# Nanobody variants against a DUF4160 domain-containing protein

Target, a DUF4160 domain-containing protein: MLGRHRGNKPRLFLFQGFAIFFWTGEDGELVHVHVAKGRPTVGATKIWLTRNGGCVLASNGSKLCKKDLANVMDFVLANHAEICDRWKAYFHGDISFYK

Starting nanobody (VHH): QVQLVESGGALVQPGGSLRLSCAASGRISGINSVRWYRQAPGKEREWVAYIQWDGSFKLYEDSVKGRFTISRDDARNTVYLQMNSLKPEDTAVYYCAASKYEGIEMEIYWGQGTQVTVSS

Structure prediction before any mutation:
Amino acid sequence: MLGRHRGNKPRLFLFQGFAIFFWTGEDGELVHVHVAKGRPTVGATKIWLTRNGGCVLASNGSKLCKKDLANVMDFVLANHAEICDRWKAYFHGDISFYK
Amino acid sequence: QVQLVESGGALVQPGGSLRLSCAASGRISGINSVRWYRQAPGKEREWVAYIQWDGSFKLYEDSVKGRFTISRDDARNTVYLQMNSLKPEDTAVYYCAASKYEGIEMEIYWGQGTQVTVSS
């Protein structure tokens, strides 16, 4: 964790200079993470987690190159269970998957 | 789609070595990476090592650094885990898993596992 506040503490991980996070206002949404270069920003790359342990690129607003995007999506896969657990804990147990 | 077959698991004495293989076949186009995991009885599955399919990047879990080496044979579409200086706590079923992208999706495929037992 970067140690930022909840509204300003959206980061779950820092991976190779990319912040991986979700926003506090996302209760009730399909489970996902955002990816931004350096620090969390609006309009960042969005990746849905799938029920079967994979992930799906929703958008690439942070404009990660193909290699970086693949590496980040692999990292999300490796941490799929932890991301889901932290989502459930943060939004008190309700979780829905893109697919 | 993608089939992964692990082999090389065995019973070895502490201090011994083993090489595990993870052979990939089927629709392997789009594989991005392969990882080794292990699961000891009564424990959760844990990540051990990672290699990008092109061999350009590797990572290891801290407890295996310096003892385990992950590698890939491009000609045989096979990923290896060379395990040296084995300890009883390395006893587990070892699984390989491949991440494969298909369009905008990244999916994971698992092998069936191979048993490694380290005991005197």
């Amino acid at each position: 964790m970067l140690g930022r506040h909840r509204g300003n503490k959206p980061r779950l991980f820092l991976f190779q200079g990319f912040a991986i996070f979700f926003w506090t206002g996302e209760d009730g949404e399909l489970v996902h993470v955002h990816v931004a270069k350096g620090r969390p920003t609006v309009g960042a790359t969005k990746i849905w987690l799938t029920r079967n342990g994979g992930c799906v690129l929703a958008s690439n607003g942070s404009k990660l190159c193909k290699k970086d995007l693949a590496n980040v999506m692999d990292f999300v896969l490796a941490n799929h269970a932890e991301i889901c657990d932290r989502w459930k804990a943060y939004f008190h147990g309700d979780i829905s998957f893109y697919k | 789609q993608v089939q992964l077959v692990e082999s090389g698991g065995a019973l070895v004495q502490p201090g011994g070595s083993l090489r595990l293989s993870c052979a990939a076949s089927g629709r392997i186009s789009g594989i991005n990476s392969v990882r080794w995991y292990r699961q000891a009885p009564g424990k959760e599955r844990e990540w051990v090592a990672y290699i990008q399919w092109d061999g350009s990047f590797k990572l290891y879990e801290d407890s295996v650094k310096g003892r385990f080496t992950i590698s890939r044979d491009d000609a045989r579409n096979t990923v290896y885990l060379q395990m040296n200086s084995l300890k009883p706590e390395d006893t587990a079923v070892y699984y390989c898993a491949a991440s494969k992208y298909e369009g905008i999706e990244m999916e994971i495929y698992w092998g069936q596992g191979t048993q490694v037992t380290v005991s005197s």

The site combined a helix and neighbouring strands. On the helix, target D74 formed hydrogen bonds with binder N32 and S33 (CDR1), Y50 (CDR2) and S99 (CDR3), while target N71 bonded to binder Q52. Along the strands, binder CDR3 residues I104 and M106 made backbone hydrogen bonds with target L57 and C55, respectively.

All structures and binding outcomes here were computed, and none was measured in an experiment. Numbering is sequential along each chain and follows no antibody scheme. Each candidate was built on and compared with the baseline, the best design up to that point.

## 1. Positions 33 and 104

The first candidate combined S to D at position 33 with I to E at position 104. Binder S33 had bonded to target D74, and I104 had rested against target V56. Predicted binding was far weaker, and no reliable binding pose emerged. Repulsion from target D74 and charge on a nonpolar surface were both possible causes.

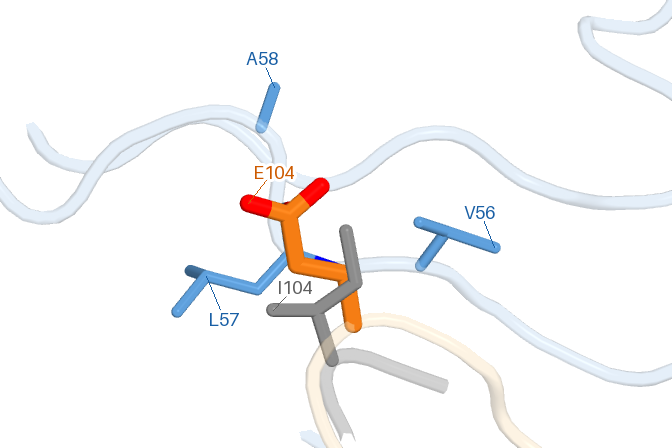
I to E at position 104, overlaid on the baseline pose near target V56 and L57, with the old side chain gray, the new one orange and target residues blue. Here and below, any dashes link polar atoms that lie close in one sampled model; some don't hold up in repeat predictions, and the text doesn't count them.

## 2. Positions 104 and 106

I to Y at position 104 accompanied M to Y at position 106. The isoleucine had contacted target V56, and the methionine target A70, M73 and L77. This candidate scored far below the baseline and could not be placed with confidence. Rigid rings may have fitted poorly between helix and strand, although neither edit was isolated.

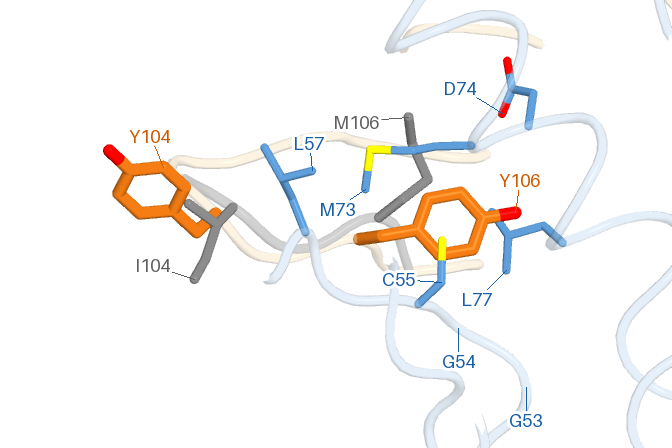
I to Y at position 104 and M to Y at position 106, overlaid on the baseline pose near target C55, L57, M73 and L77.

## 3. Position 99

S to R at position 99 replaced a small hydrogen-bond partner of target D74. Predicted affinity decreased sharply, leaving the pose uncertain. Despite its complementary charge, arginine probably needed more room than the site offered.

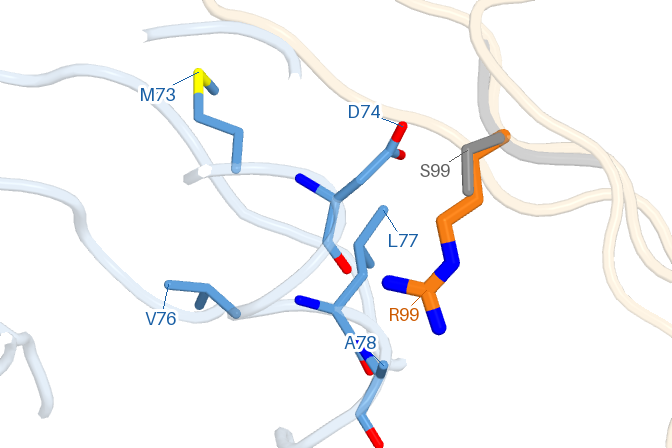
S to R at position 99, overlaid on the baseline pose near target M73, D74 and L77.

## 4. Position 108

I to L at position 108 altered a CDR3 residue that had only grazed target N52, G53 and L77. The candidate was predicted to bind better and became the baseline. Leucine settled against target L77, perhaps because its branch lies farther from the backbone. Binder N32 also gained contact with target A70, binder R35 bonded to the backbone of target D74, and binder D54 formed a salt bridge with target K67.

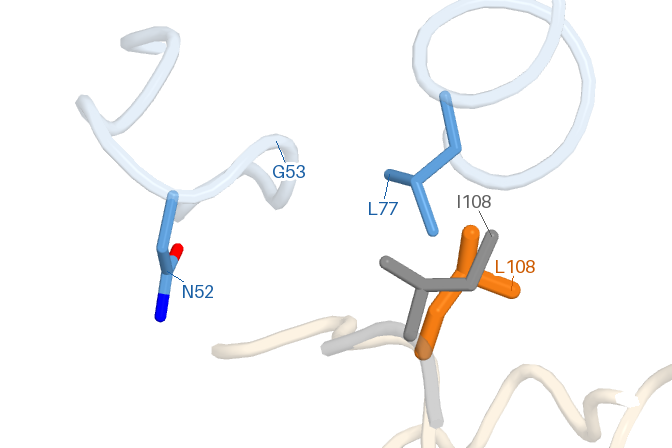
I to L at position 108, with target N52, G53 and L77.

## 5. Position 101

Y to L at position 101 exchanged a CDR3 ring that had leaned on target M73. Predicted affinity increased, and the edit was carried forward. Leucine reached both A70 and M73 of the target, suggesting that an aliphatic chain fitted this nonpolar patch more closely.

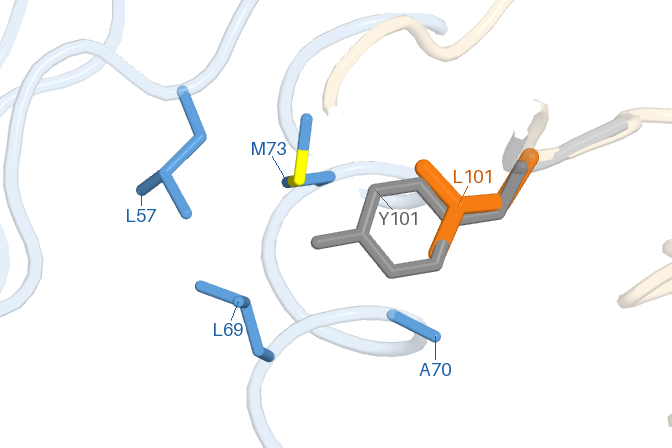
Y to L at position 101, with target L57, L69, A70 and M73.

## 6. Position 105

E to Q at position 105 neutralized a residue that had touched target V56 and formed a salt bridge with target K99. Predicted binding was essentially unchanged, so the baseline stood. Glutamine kept the first contact and hydrogen-bonded to the lysine, apparently an adequate substitute for the charge pair.

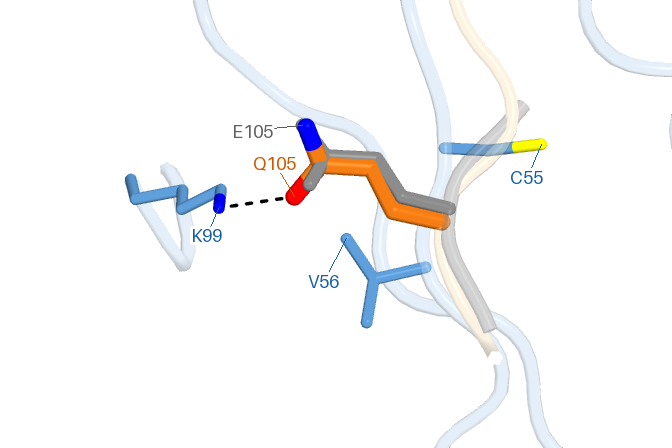
E to Q at position 105, with target C55, V56 and K99.

## 7. Position 57

F to Y at position 57 added a hydroxyl to a CDR2 ring in faint contact with target Q16. The candidate scored about level with the baseline and was not adopted. Tyrosine remained equally peripheral, and its hydroxyl seemed to find no partner.

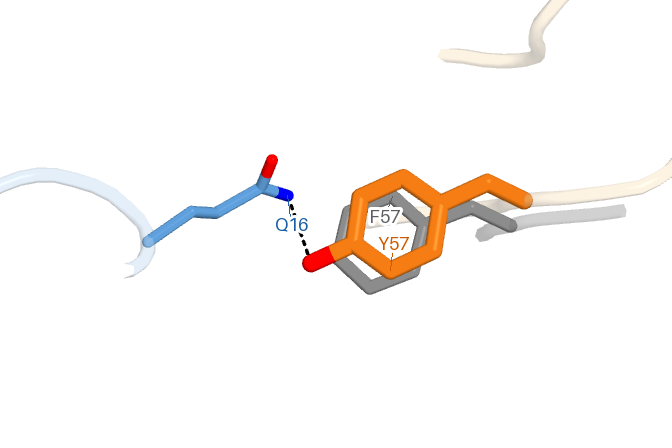
F to Y at position 57, with target Q16.

## 8. Positions 50 and 101

Y to D at position 50 came with L to M at position 101. The tyrosine had bonded to target D74, and the leucine had contacted target A70 and M73. Predicted binding was stronger, and both edits entered the baseline.

Methionine lay against target L69 and M73, while binder R35 and framework W47 gained contacts with target L77 and A78, respectively. Binder Q52 switched its hydrogen bond from target N71 to D74, and binder N32 released target A70 and N71. The new aspartate sat near target D74, normally an unfavorable pairing of like charges. The rearrangement may have outweighed that cost, but neither edit could be credited alone.

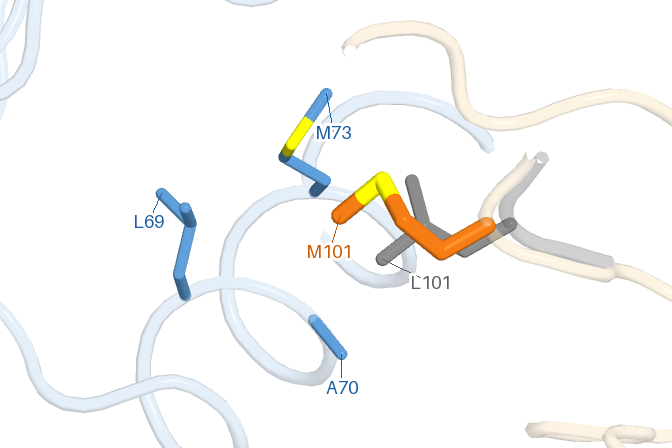
L to M at position 101, with target L69, A70 and M73.

## 9. Position 105

E to F at position 105 replaced the glutamate beside target V56 and K99. Predicted affinity hardly moved, and glutamate was retained. The ring rested against both residues, so nonpolar contact may have compensated for the salt bridge.

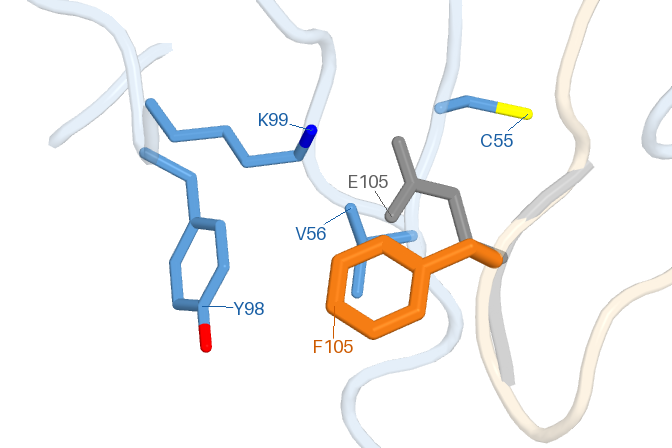
E to F at position 105, with target V56, Y98 and K99.

## 10. Position 99

S to F at position 99 removed the hydroxyl bonded to target D74. The candidate was predicted to bind far worse. Phenylalanine pressed against that aspartate without a hydrogen bond, and binder M106 lost contact with target A70. As with arginine, crowding was a likely cause.

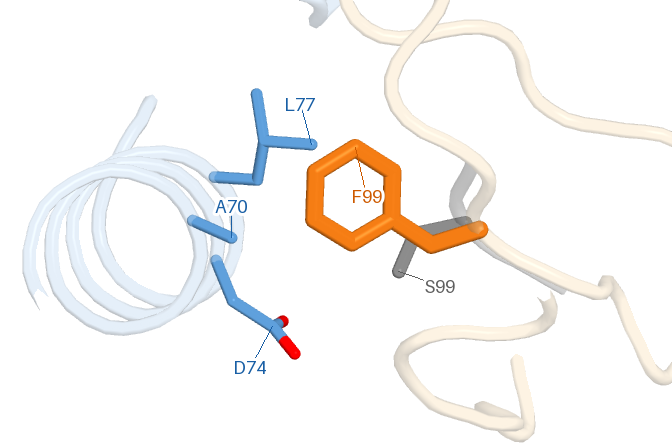
S to F at position 99, with target A70, D74 and L77.

## 11. Positions 57 and 101

F to S at position 57 was paired with M to F at position 101. In this baseline, binder F57 lay against target F15, Q16 and N71, and binder M101 against target L69 and M73. Predicted affinity decreased greatly. Serine made no lasting contact, the new phenylalanine reached only target M73, and binder Q52 lost its bond to target D74. Reduced packing at either position could have been responsible.

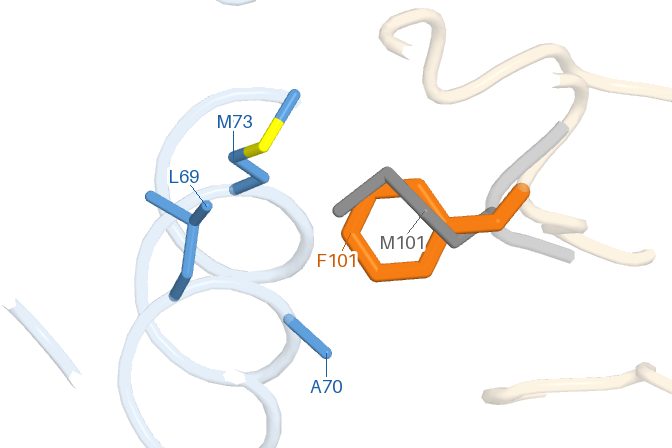
M to F at position 101, with target L69, A70 and M73.

## 12. Position 99

S to T at position 99 added a methyl group beside the hydroxyl bonded to target D74. Predicted binding was comparable, and serine stayed. Threonine preserved the bond, although binder N32 lost its own bond to target D74 and binder R35 left target L77. A small hydroxyl-bearing residue appeared sufficient here.

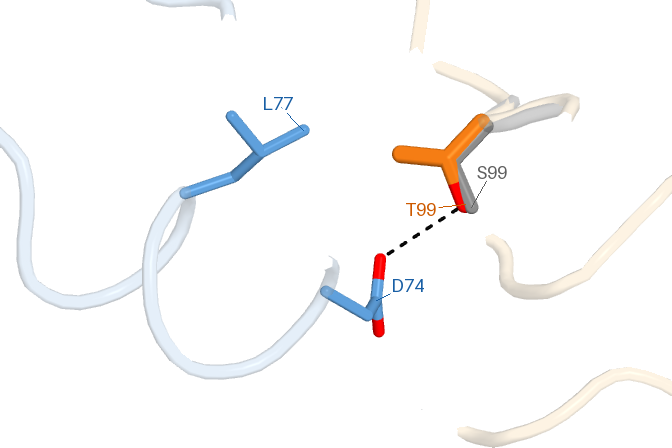
S to T at position 99, with target D74 and L77.

## 13. Position 104

I to Q at position 104 changed the residue that touched target V56 and bonded to the backbone of target L57. The candidate scored on a par with the baseline, which was kept. Glutamine maintained the backbone bond and shifted its packing to target L57, suggesting some freedom in the side chain.

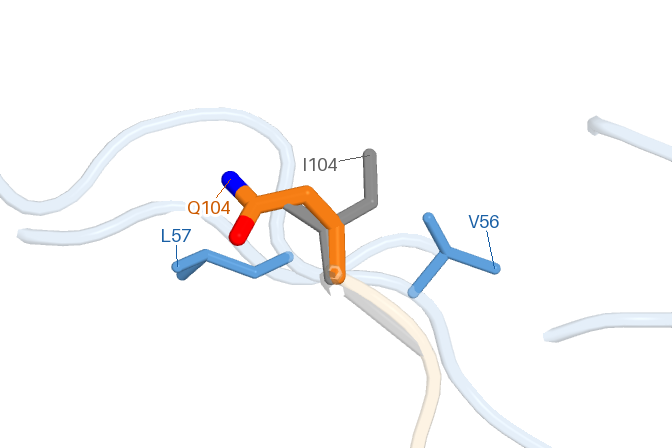
I to Q at position 104, with target V56 and L57.

## 14. Position 32

N to Y at position 32 enlarged another hydrogen-bond partner of target D74. Predicted binding was weaker. Tyrosine contacted target A70, N71 and D74, but directed its hydrogen bonds to N71. Binder Q52 likewise moved from target D74 to N71, binder R35 left target L77, and binder D54 lost its salt bridge with target K67. The new contacts apparently did not repay these losses.

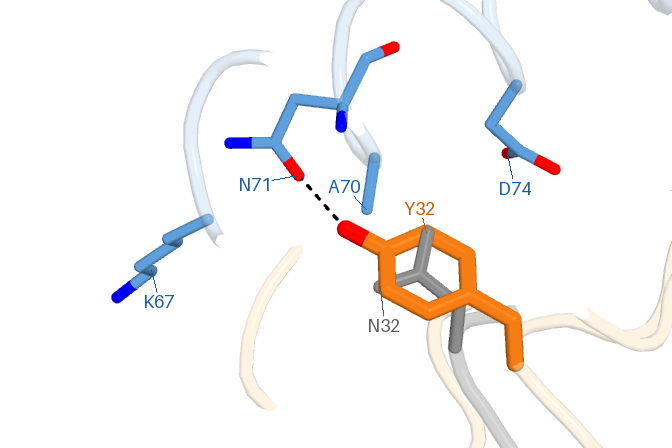
N to Y at position 32, with target K67, A70, N71 and D74.

## 15. Positions 32 and 104

N to R at position 32 was combined with I to L at position 104, replacing side chains that had engaged target D74 and V56, respectively. The candidate scored far below the baseline. Arginine touched target A70 and bonded to N71, while leucine kept the backbone bond to target L57 and leaned on that residue. Neither binder R32 nor Q52 bonded to target D74, a plausible source of the decline.

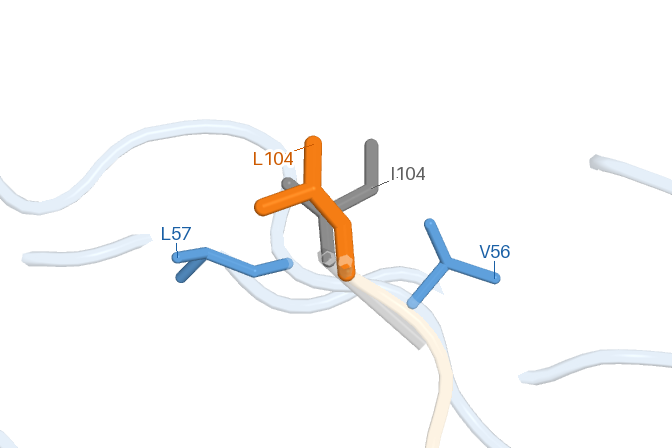
I to L at position 104 in the paired candidate, with target V56 and L57.

## 16. Position 104

I to L at position 104 was then made alone, at the contact with target V56. Predicted affinity held steady, and isoleucine remained in the baseline. Leucine again bonded to and rested against target L57. This implicated the arginine in the preceding result, either by itself or in combination with leucine.

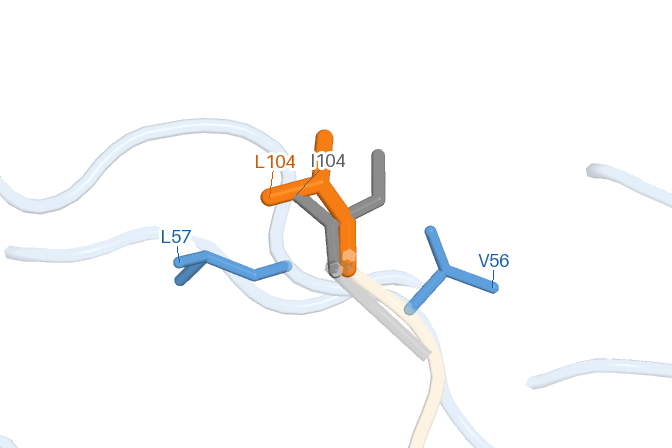
I to L at position 104 alone, with target V56 and L57.

## 17. Position 35

R to Y at position 35 replaced an arginine that had touched target L77 and held target D74 through a salt bridge and a bond to its backbone. The candidate was predicted to bind worse. Tyrosine bonded to both the backbone and side chain of target D74 and contacted A78, while binder Q52 turned from target D74 to K67 and N71. Losing the positive charge near the aspartate probably contributed.

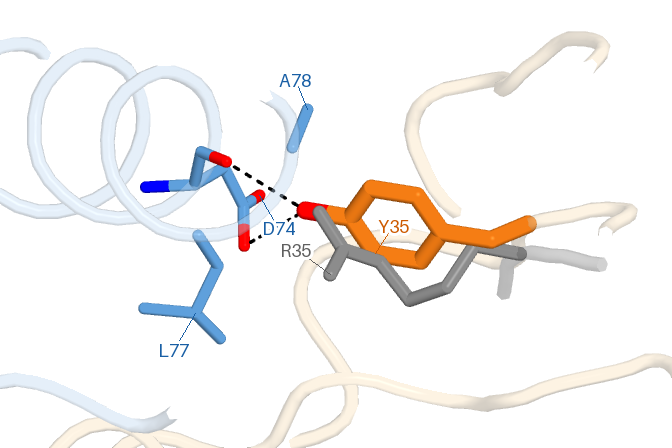
R to Y at position 35, with target D74, L77 and A78.

## Overall design and target preferences

Candidate 8 was the best design and was predicted to bind far better than the start, with moderate confidence in its modelled interface. It carried Y to D at position 50, Y to M at position 101 and I to L at position 108.

Final sequence: QVQLVESGGALVQPGGSLRLSCAASGRISGINSVRWYRQAPGKEREWVADIQWDGSFKLYEDSVKGRFTISRDDARNTVYLQMNSLKPEDTAVYYCAASKMEGIEMELYWGQGTQVTVSS

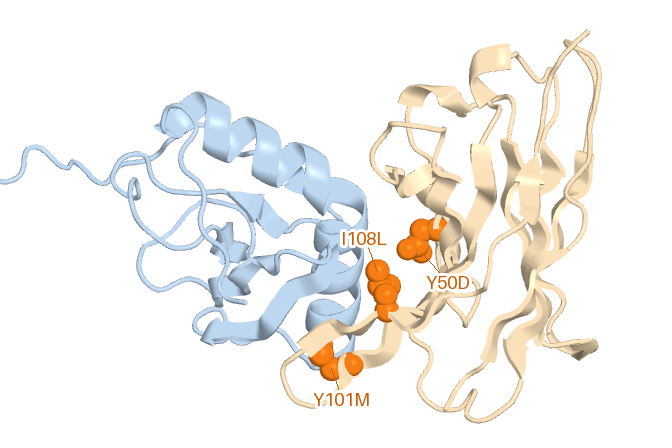
The final complex, with the target pale blue, the binder pale orange and side chains that differ from the start as orange spheres.

The predictions favored surrounding target D74 with polar groups from binder N32, S33, R35, Q52 and S99, with threonine tolerated at position 99. On the nonpolar surface formed by target L69, A70, M73 and L77, they favored aliphatic side chains such as binder M101, M106 and L108. Binder W47, D54 and F57 supplied further contacts, while the contribution of D50 remained unresolved.

Binder positions 104 and 106 held the target strand through their backbones. Position 104 accepted isoleucine, leucine or glutamine, and position 105 needed no charge. The predictions argued against bulky residues at binder positions 32 and 99, even positively charged ones, and against trading R35 for tyrosine. Aromatic rings at position 101 also appeared unfavorable, whereas the evidence against acids at 33 and 104, tyrosines at 104 and 106, and serine at 57 came only from paired edits.